Engineer: The target is a STAS/SEC14 domain-containing protein from an unclassified Sphingomonas, possibly just one domain of it: MNGTFDIVVDADRDLVVMRLAGFFDADTLGRFLAARAVAARQLRCGPNRHLSLTDISAISIQAQDMVAAFGAVLADPSFRSRRLAFVVATSLARVQLRRALGRRIDHDVAFFTDHAAAMRWLLTADARQVAA

The starting binder is an antibody Fv, each chain numbered sequentially: VH: EVKLHQSGAELVNPGASVKISCKAPGYTSRIPRVEWVKQRPGHGLEWIGEIDVEYGATNYNEKFKDKATFTADTSSNTAYMQLSSLTSDDSAVYYCAKNRLGYWGQGTTVTVSS VL: DIELTQSPSSMYASLGERVTITCKASQDIDKALNWFQQKPGKSPKTLIYHADRLQDGVPSRFSGSGSGQDYSLIISSLEFEDMGIYYCLQSYSDPYTFGGGTKLELK

Folding the sequences together gives this model.
Amino acid sequence: MNGTFDIVVDADRDLVVMRLAGFFDADTLGRFLAARAVAARQLRCGPNRHLSLTDISAISIQAQDMVAAFGAVLADPSFRSRRLAFVVATSLARVQLRRALGRRIDHDVAFFTDHAAAMRWLLTADARQVAA
Amino acid sequence: EVKLHQSGAELVNPGASVKISCKAPGYTSRIPRVEWVKQRPGHGLEWIGEIDVEYGATNYNEKFKDKATFTADTSSNTAYMQLSSLTSDDSAVYYCAKNRLGYWGQGTTVTVSS
Amino acid sequence: DIELTQSPSSMYASLGERVTITCKASQDIDKALNWFQQKPGKSPKTLIYHADRLQDGVPSRFSGSGSGQDYSLIISSLEFEDMGIYYCLQSYSDPYTFGGGTKLELK
């Protein structure tokens, strides 16, 4: 029920893997952003040169103000990664994410239901950026 | 400190193929991302490409895409690079490396005879 | 491909001297630059990553600086074991490319 998050950095792959689950409130979002900032210090690449996998397959439907807050985070250039893969469980979550991303950019973002597929896409340098 | 061990020196005929191995220690639970570099005397260093051993993702320098083929064996923590259709230009020392070229193998000398 | 031009191609320096080696990229590479040392018959050894971050186990007399297209490796006080060839590498875009090297010899 309560919002949870997990952040793992794989510095060898220039990769940040995040898992978000449950219902987020502003306090949990704040803790997540702080934890992500600390975790990002483990990266060996420069800002915005890392890969991101965000697994939200266990996330609950969020309140409107939290959807807006997540959208603001995704739009912030300081948090942008070179490529971003989402692992999603439902088409509704995918639609909500596409709506939140549509004003920022969409050529370096892809959506998956399978973690290994997302990782393969992120790790292939010649892969074309394909908006899902 | 993880040390990479490469297979030994190779003396081969033009037109042949050679397969170089790069092994990470067995105590490593995750298979590393392995990068390959060529060094010829007087020509410096050239990045050949990389393979992610766990996911099989490969990235080749276009210059080497028809020359080098990366494979891996996850059960032995071993990455391989095969060089095909060898010519004298392929005579070099070849290195494998991990952690964004942070840790290097000892090198494998390939000599293509005339 | 992004070209890296190292200067000088070779140099002589005395023990205790401050040594500066430069690397110029053909485009902005946003600090995606590493420095390596290679001694005769040995594998390259990473000194600096991300332009100015010291690799673990590398002596603090080594430092890096720069941004955009212009980068430098600095040895604050040259020691005998610092002789060898130094390379820069860009990891901004594929293919990754190396500079031509700088040979550092004792005067």

Where is the site?

Analyst: It spans the target's Ala11 to Asp14, the Leu43 to Arg49 loop, and the helix and loop from His115 onward. All structures and outcomes here are computed predictions about the interface, not measurements.

Engineer: Light-chain Tyr92 rests against target Arg49 and hydrogen-bonds to it through its own backbone. Is Y92I a predicted upgrade?

Analyst: No, more of a sidegrade, so Tyr92 stays. Isoleucine loses the hydrogen bond but still meets Arg49, which may suffice.

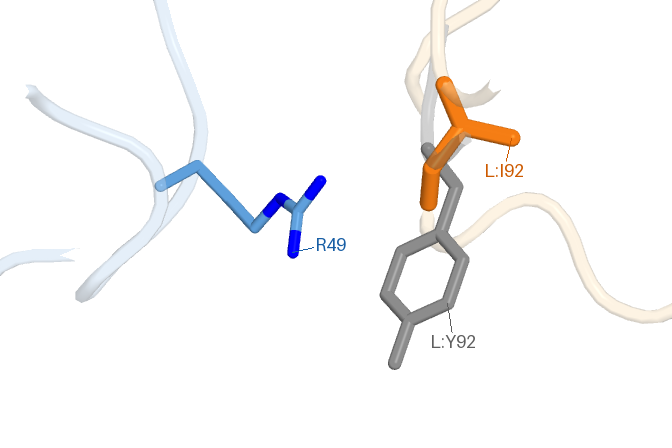
Light-chain Y92I beside target Arg49, with the old side chain gray, the new one orange and target residues blue. Here and below, any dashes link polar atoms that lie close in one sampled model; the discussion ignores those that don't recur across predictions.

Engineer: Heavy-chain Gly102 has no steady contact. Predict the consequence of G102R for engagement.

Analyst: Probably no change, and it isn't kept. Arginine brings like charge near target Arg44, while heavy-chain Tyr55 loses target Arg13 and light-chain Arg53 loses target Leu43, apparently at little cost.

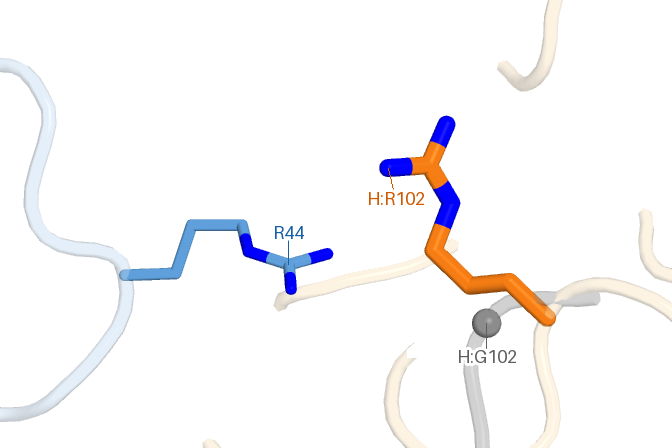
Heavy-chain G102R with target Arg44.

Engineer: Heavy-chain Glu54 forms a salt bridge with target Arg13. Assess whether E54T damages binding.

Analyst: It does; predicted binding suffers badly, with no reliable placement for the antibody. Short, neutral threonine presumably cannot replace the charge pairing.

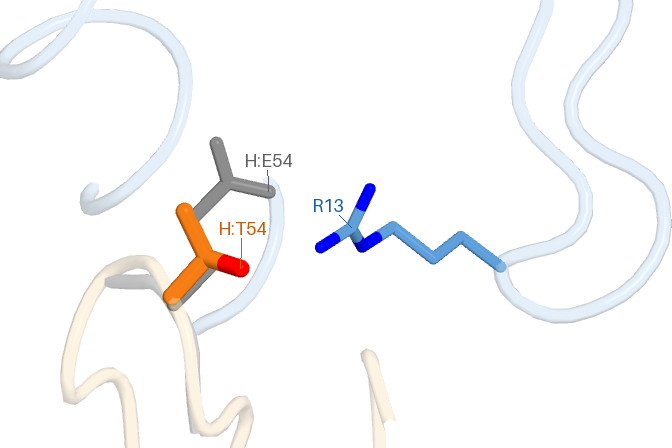
Heavy-chain E54T with target Arg13.

Engineer: Next come heavy-chain P32A and N59D with light-chain R53F and D94E. Pro32 has no steady contact, Asn59 hydrogen-bonds to the target backbone at Leu123 and Ala125, Arg53 does so at Leu43, and Asp94 grazes Ala125. True or false: binding changes very little.

Analyst: False; predicted binding deteriorates sharply and the arrangement becomes uncertain. Lost hydrogen bonds could explain it, but this step isolates no mutation.

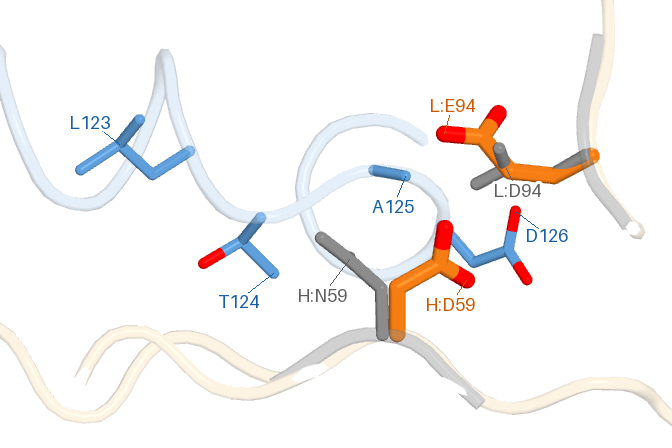
Heavy-chain N59D and light-chain D94E with target Leu123 to Asp126.

Engineer: Heavy-chain Tyr55 lies against target Arg13, Ala116, Met119 and Leu123, with a backbone hydrogen bond to Arg120. What is the predicted effect of Y55S?

Analyst: Negative, strongly. No convincing complex emerges, probably because serine cannot cover that largely hydrophobic patch.

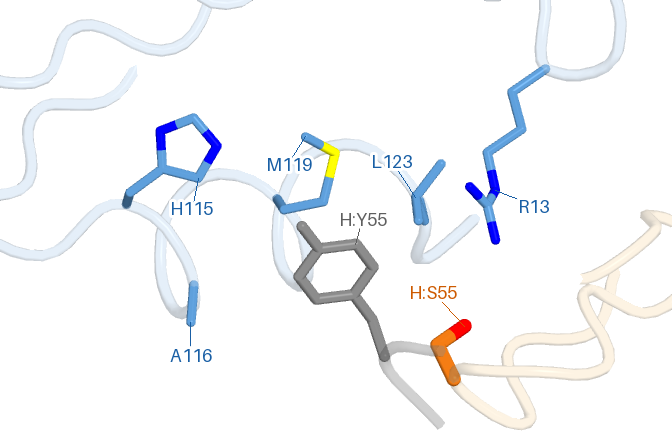
Heavy-chain Y55S with target Arg13, His115, Ala116, Met119 and Leu123.

Engineer: Heavy-chain Asp52 pairs with target Arg13 and touches Leu123. After D52N, does binding go down?

Analyst: No, it is predicted to stay level, and Asp52 remains. The antibody shifts, leaving asparagine brushing target Leu123 and Asp126. Heavy-chain Tyr55 loses much of its packing, but heavy-chain Pro32 reaches target Asp12 and Arg13, and heavy-chain Arg33 pairs with target Asp14, perhaps compensating.

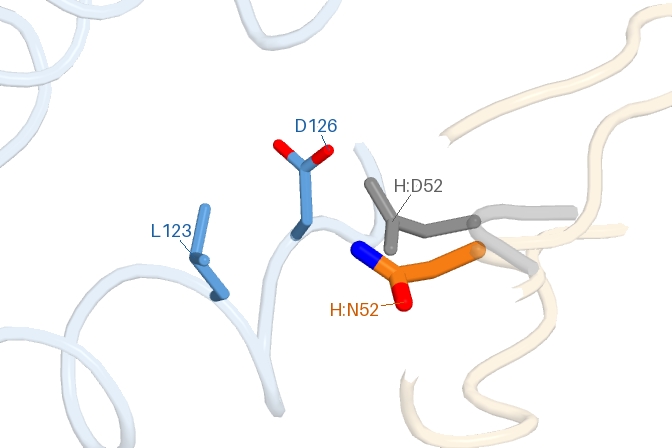
Heavy-chain D52N with target Leu123 and Asp126, the old binder laid onto the new pose.

Engineer: Take heavy-chain E54W with light-chain H50K, R53S and Y92R. The old residues contact target Arg13, Cys45 and Gly46, Leu43, and Arg49, respectively. An upgrade?

Analyst: No, a large predicted downgrade, without a dependable pose. Removing an acid and adding positive residues near target arginines may hurt, though blame cannot be divided.

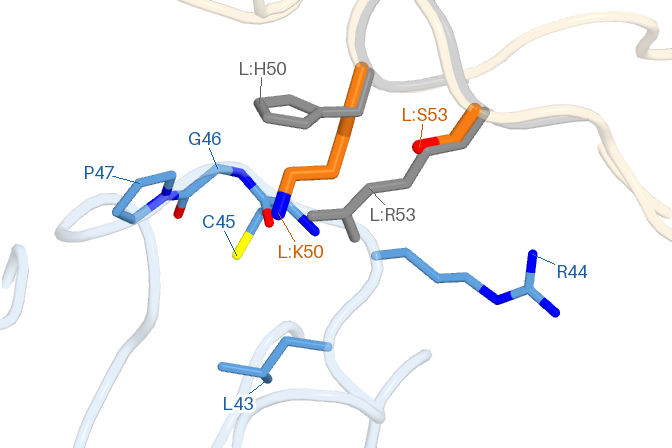
Light-chain H50K and R53S with target Leu43 to Pro47, the variant laid onto the earlier pose.

Engineer: Light-chain Asp94 only grazes target Ala125. What does D94Q do for engagement?

Analyst: Stronger engagement is predicted, making this the best design so far, and we build on it. Glutamine also just grazes Ala125, so the contacts don't explain the gain.

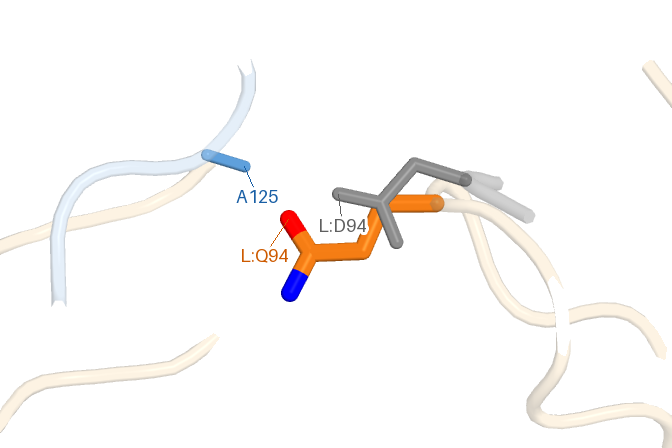
Light-chain D94Q with target Ala125.

Engineer: Back to heavy-chain Glu54, partner of target Arg13. Does E54L damage binding?

Analyst: It does; modelled binding suffers greatly. Leucine hardly reaches Arg13, the antibody shifts, heavy-chain Tyr55 also loses Arg13, and light-chain Gln55 loses its hydrogen bond to target Arg44. As with threonine, the missing negative charge is the likely cause.

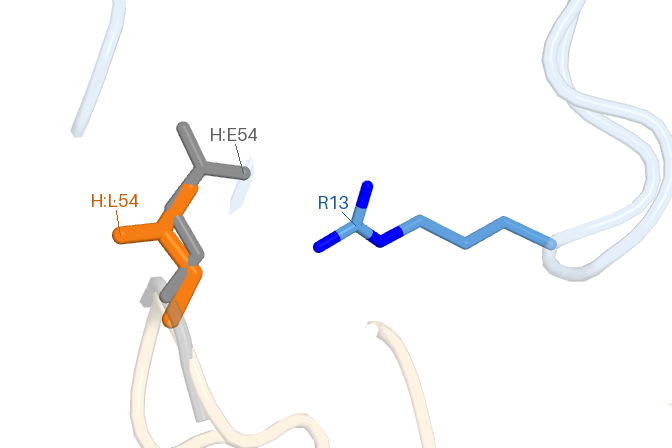
Heavy-chain E54L with target Arg13.

Engineer: Heavy-chain Asn59 bonds to the backbone of target Leu123 and Ala125 and sits against Thr124. True or false: N59D alone changes binding very little.

Analyst: False; predicted binding deteriorates severely, with no trustworthy pose. Aspartate lacks the amide's hydrogen-bond donor, which backbone carbonyls may require. This mutation could alone account for the earlier loss in the combination containing it.

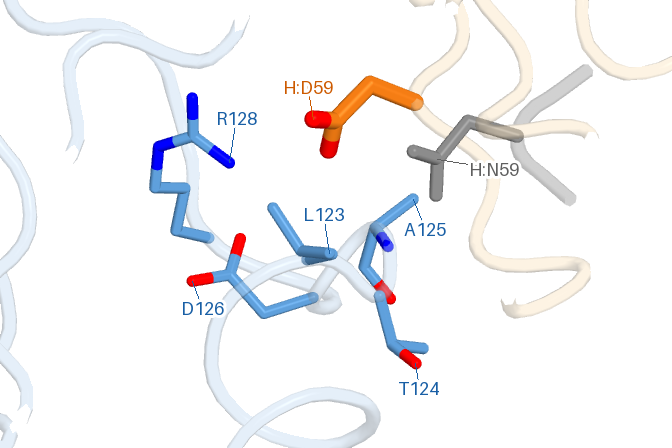
Heavy-chain N59D with target Leu123 to Asp126 and Arg128.

Engineer: Now heavy-chain D52Q, E54Y and Y55W with light-chain H50F. The old heavy-chain residues surround target Arg13, and His50 touches target Gly46. The predicted effect?

Analyst: Negative, by a wide margin, and the placement is unresolved. Both salt bridges to Arg13 are removed, a plausible cause, though the bulkier rings may contribute.

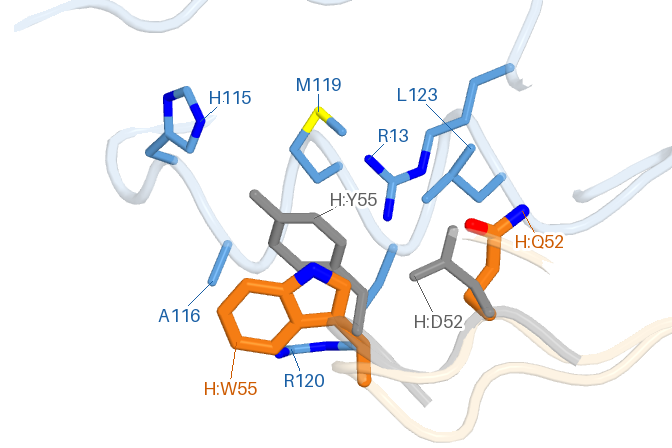
Heavy-chain Y55W and D52Q with target Arg13, His115, Ala116, Met119, Arg120 and Leu123, the variant laid onto the earlier pose.

Engineer: Consider heavy-chain D52L and N99D with light-chain Y49N and Y92F. The old residues meet target Arg13, Asp12, Arg44 and Arg49, respectively. Does binding drop?

Analyst: Yes, it is predicted to drop steeply, leaving no credible arrangement. A lost salt bridge or a new acid beside Asp12 might be responsible, but neither is tested separately here.

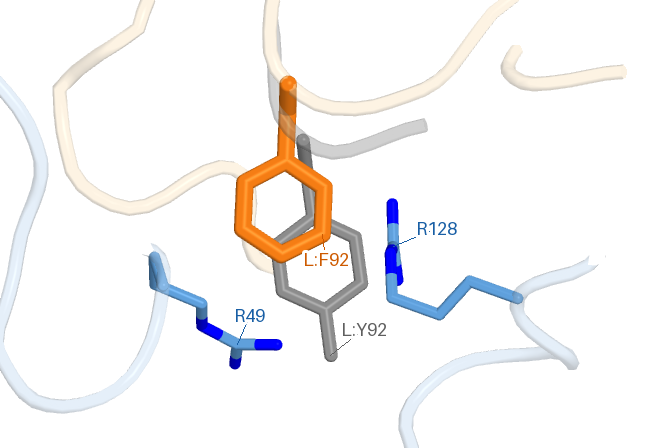
Light-chain Y92F with target Arg49 and Arg128.

Engineer: Heavy-chain Asp52 still contacts target Arg13 and Leu123. Is D52I an upgrade?

Analyst: No, a major predicted downgrade, with no settled pose. Since neutral asparagine is tolerated, lost charge alone seems insufficient; a branched, hydrophobic side chain probably fits poorly.

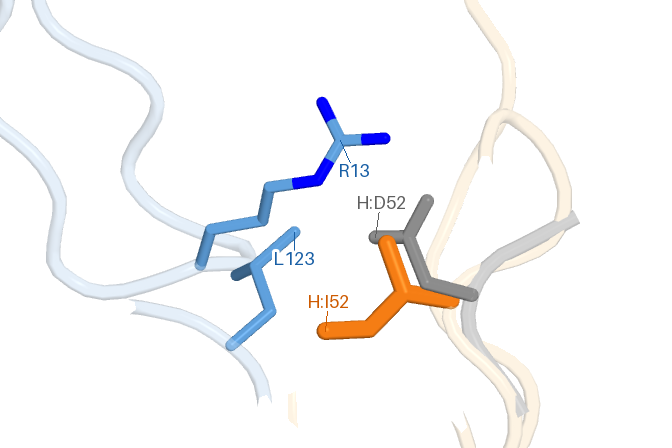
Heavy-chain D52I with target Arg13 and Leu123, the variant laid onto the earlier pose.

Engineer: Light-chain Tyr49, in the framework, leans on target Arg44. Predict the consequence of Y49F.

Analyst: Probably no change in engagement, so tyrosine stays. Phenylalanine keeps the contact, suggesting the hydroxyl is dispensable.

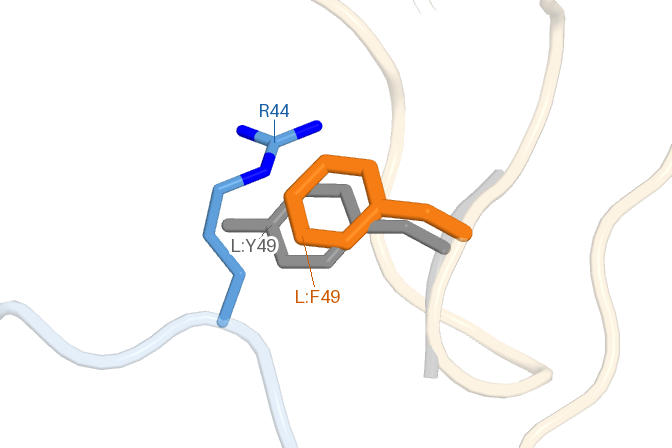
Light-chain Y49F with target Arg44.

Engineer: This step combines heavy-chain R33M and N59S with light-chain H50T and Q94Y. Arg33 brushes target Asp12, Asn59 holds Leu123 to Ala125, His50 touches Gly46, and Gln94 grazes Ala125. Assess whether binding is damaged.

Analyst: It is; predicted binding suffers heavily. Met33 skims target Asp12 and Arg13, Tyr94 skims Asp126, and Ser59 has no steady contact. Thr50 and light-chain Arg53 gain hydrogen bonds to the target backbone at Arg44 and Arg41, respectively. Losing Asn59 may outweigh those, though serine isn't tested alone.

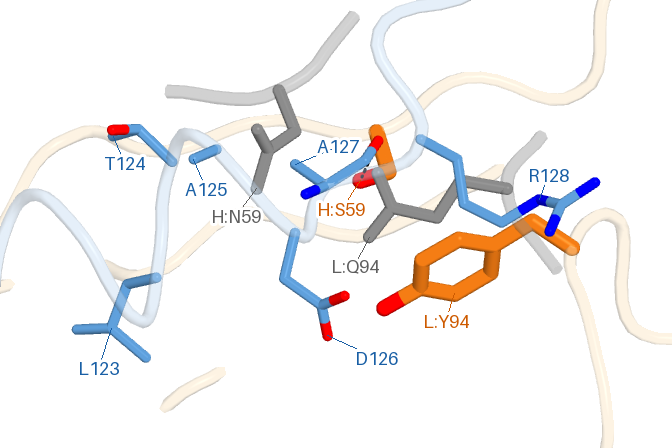
Heavy-chain N59S and light-chain Q94Y with target Leu123 to Arg128.

Engineer: Heavy-chain Arg33 makes only glancing contact with target Asp12. True or false: against the best design so far, R33Y changes binding very little.

Analyst: False; predicted binding deteriorates. Tyrosine settles against target Arg13, but that may not repay the loss of positive charge near Asp12.

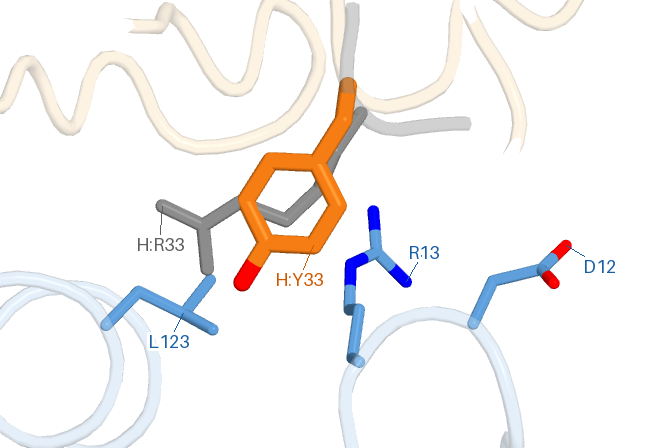
Heavy-chain R33Y with target Asp12, Arg13 and Leu123.

Engineer: Take heavy-chain A57V with light-chain D30R, A32E and Q55E. Ala57 touches target Leu123, Asp30 brushes Pro47 and Arg49, Ala32 has no steady contact, and Gln55 hydrogen-bonds to Arg44. The predicted effect?

Analyst: Positive, and all are kept. Val57 covers target Arg120, Leu123 and Thr124, though heavy-chain Asn59 loses Thr124. Arg30 and Glu32 hydrogen-bond to the target backbone at Pro47 and Gly46, respectively. Glu32 also forms a salt bridge with target Arg49, as Glu55 does with Arg44. Better charge matching and fuller packing probably help, but no single mutation can take the credit.

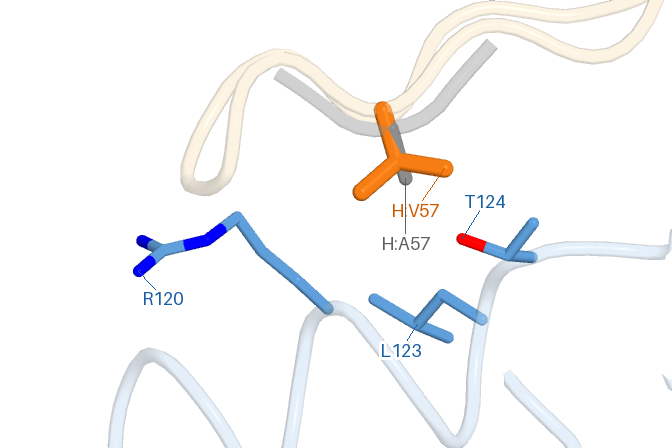
Heavy-chain A57V with target Arg120, Leu123 and Thr124.

Engineer: Which design is best overall?

Analyst: The one carrying heavy-chain A57V and light-chain D30R, A32E, Q55E and D94Q: VH: EVKLHQSGAELVNPGASVKISCKAPGYTSRIPRVEWVKQRPGHGLEWIGEIDVEYGVTNYNEKFKDKATFTADTSSNTAYMQLSSLTSDDSAVYYCAKNRLGYWGQGTTVTVSS VL: DIELTQSPSSMYASLGERVTITCKASQDIRKELNWFQQKPGKSPKTLIYHADRLEDGVPSRFSGSGSGQDYSLIISSLEFEDMGIYYCLQSYSQPYTFGGGTKLELK

It is predicted to bind far better than the start, with moderate confidence in the interface.

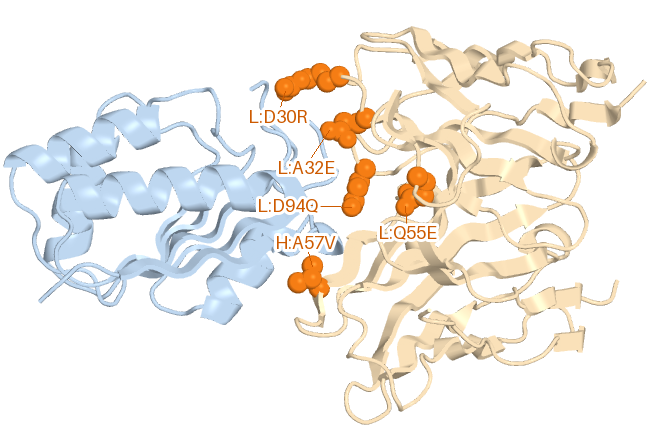
The final complex, target pale blue and binder pale orange, with side chains that differ from the start as orange spheres.

Engineer: What does this target want from a binder?

Analyst: The predictions favor a heavy chain with an acid at 54 facing target Arg13, a small polar residue at 52, tyrosine at 55 over the hydrophobic helix patch, and asparagine at 59 for the target backbone. Heavy-chain Arg33, Asn99 and Arg100 meet target Asp12, with Arg100 also pairing with Asp14.

In the light chain, they favor glutamine over aspartate at 94 and accept either ring tried at 49. Glutamates at 32 and 55, facing target Arg49 and Arg44, are favored as a group with light-chain Arg30 and heavy-chain Val57.

They argue against neutralizing heavy-chain 54, shrinking 55, or placing isoleucine at 52, aspartate at 59 or tyrosine at 33.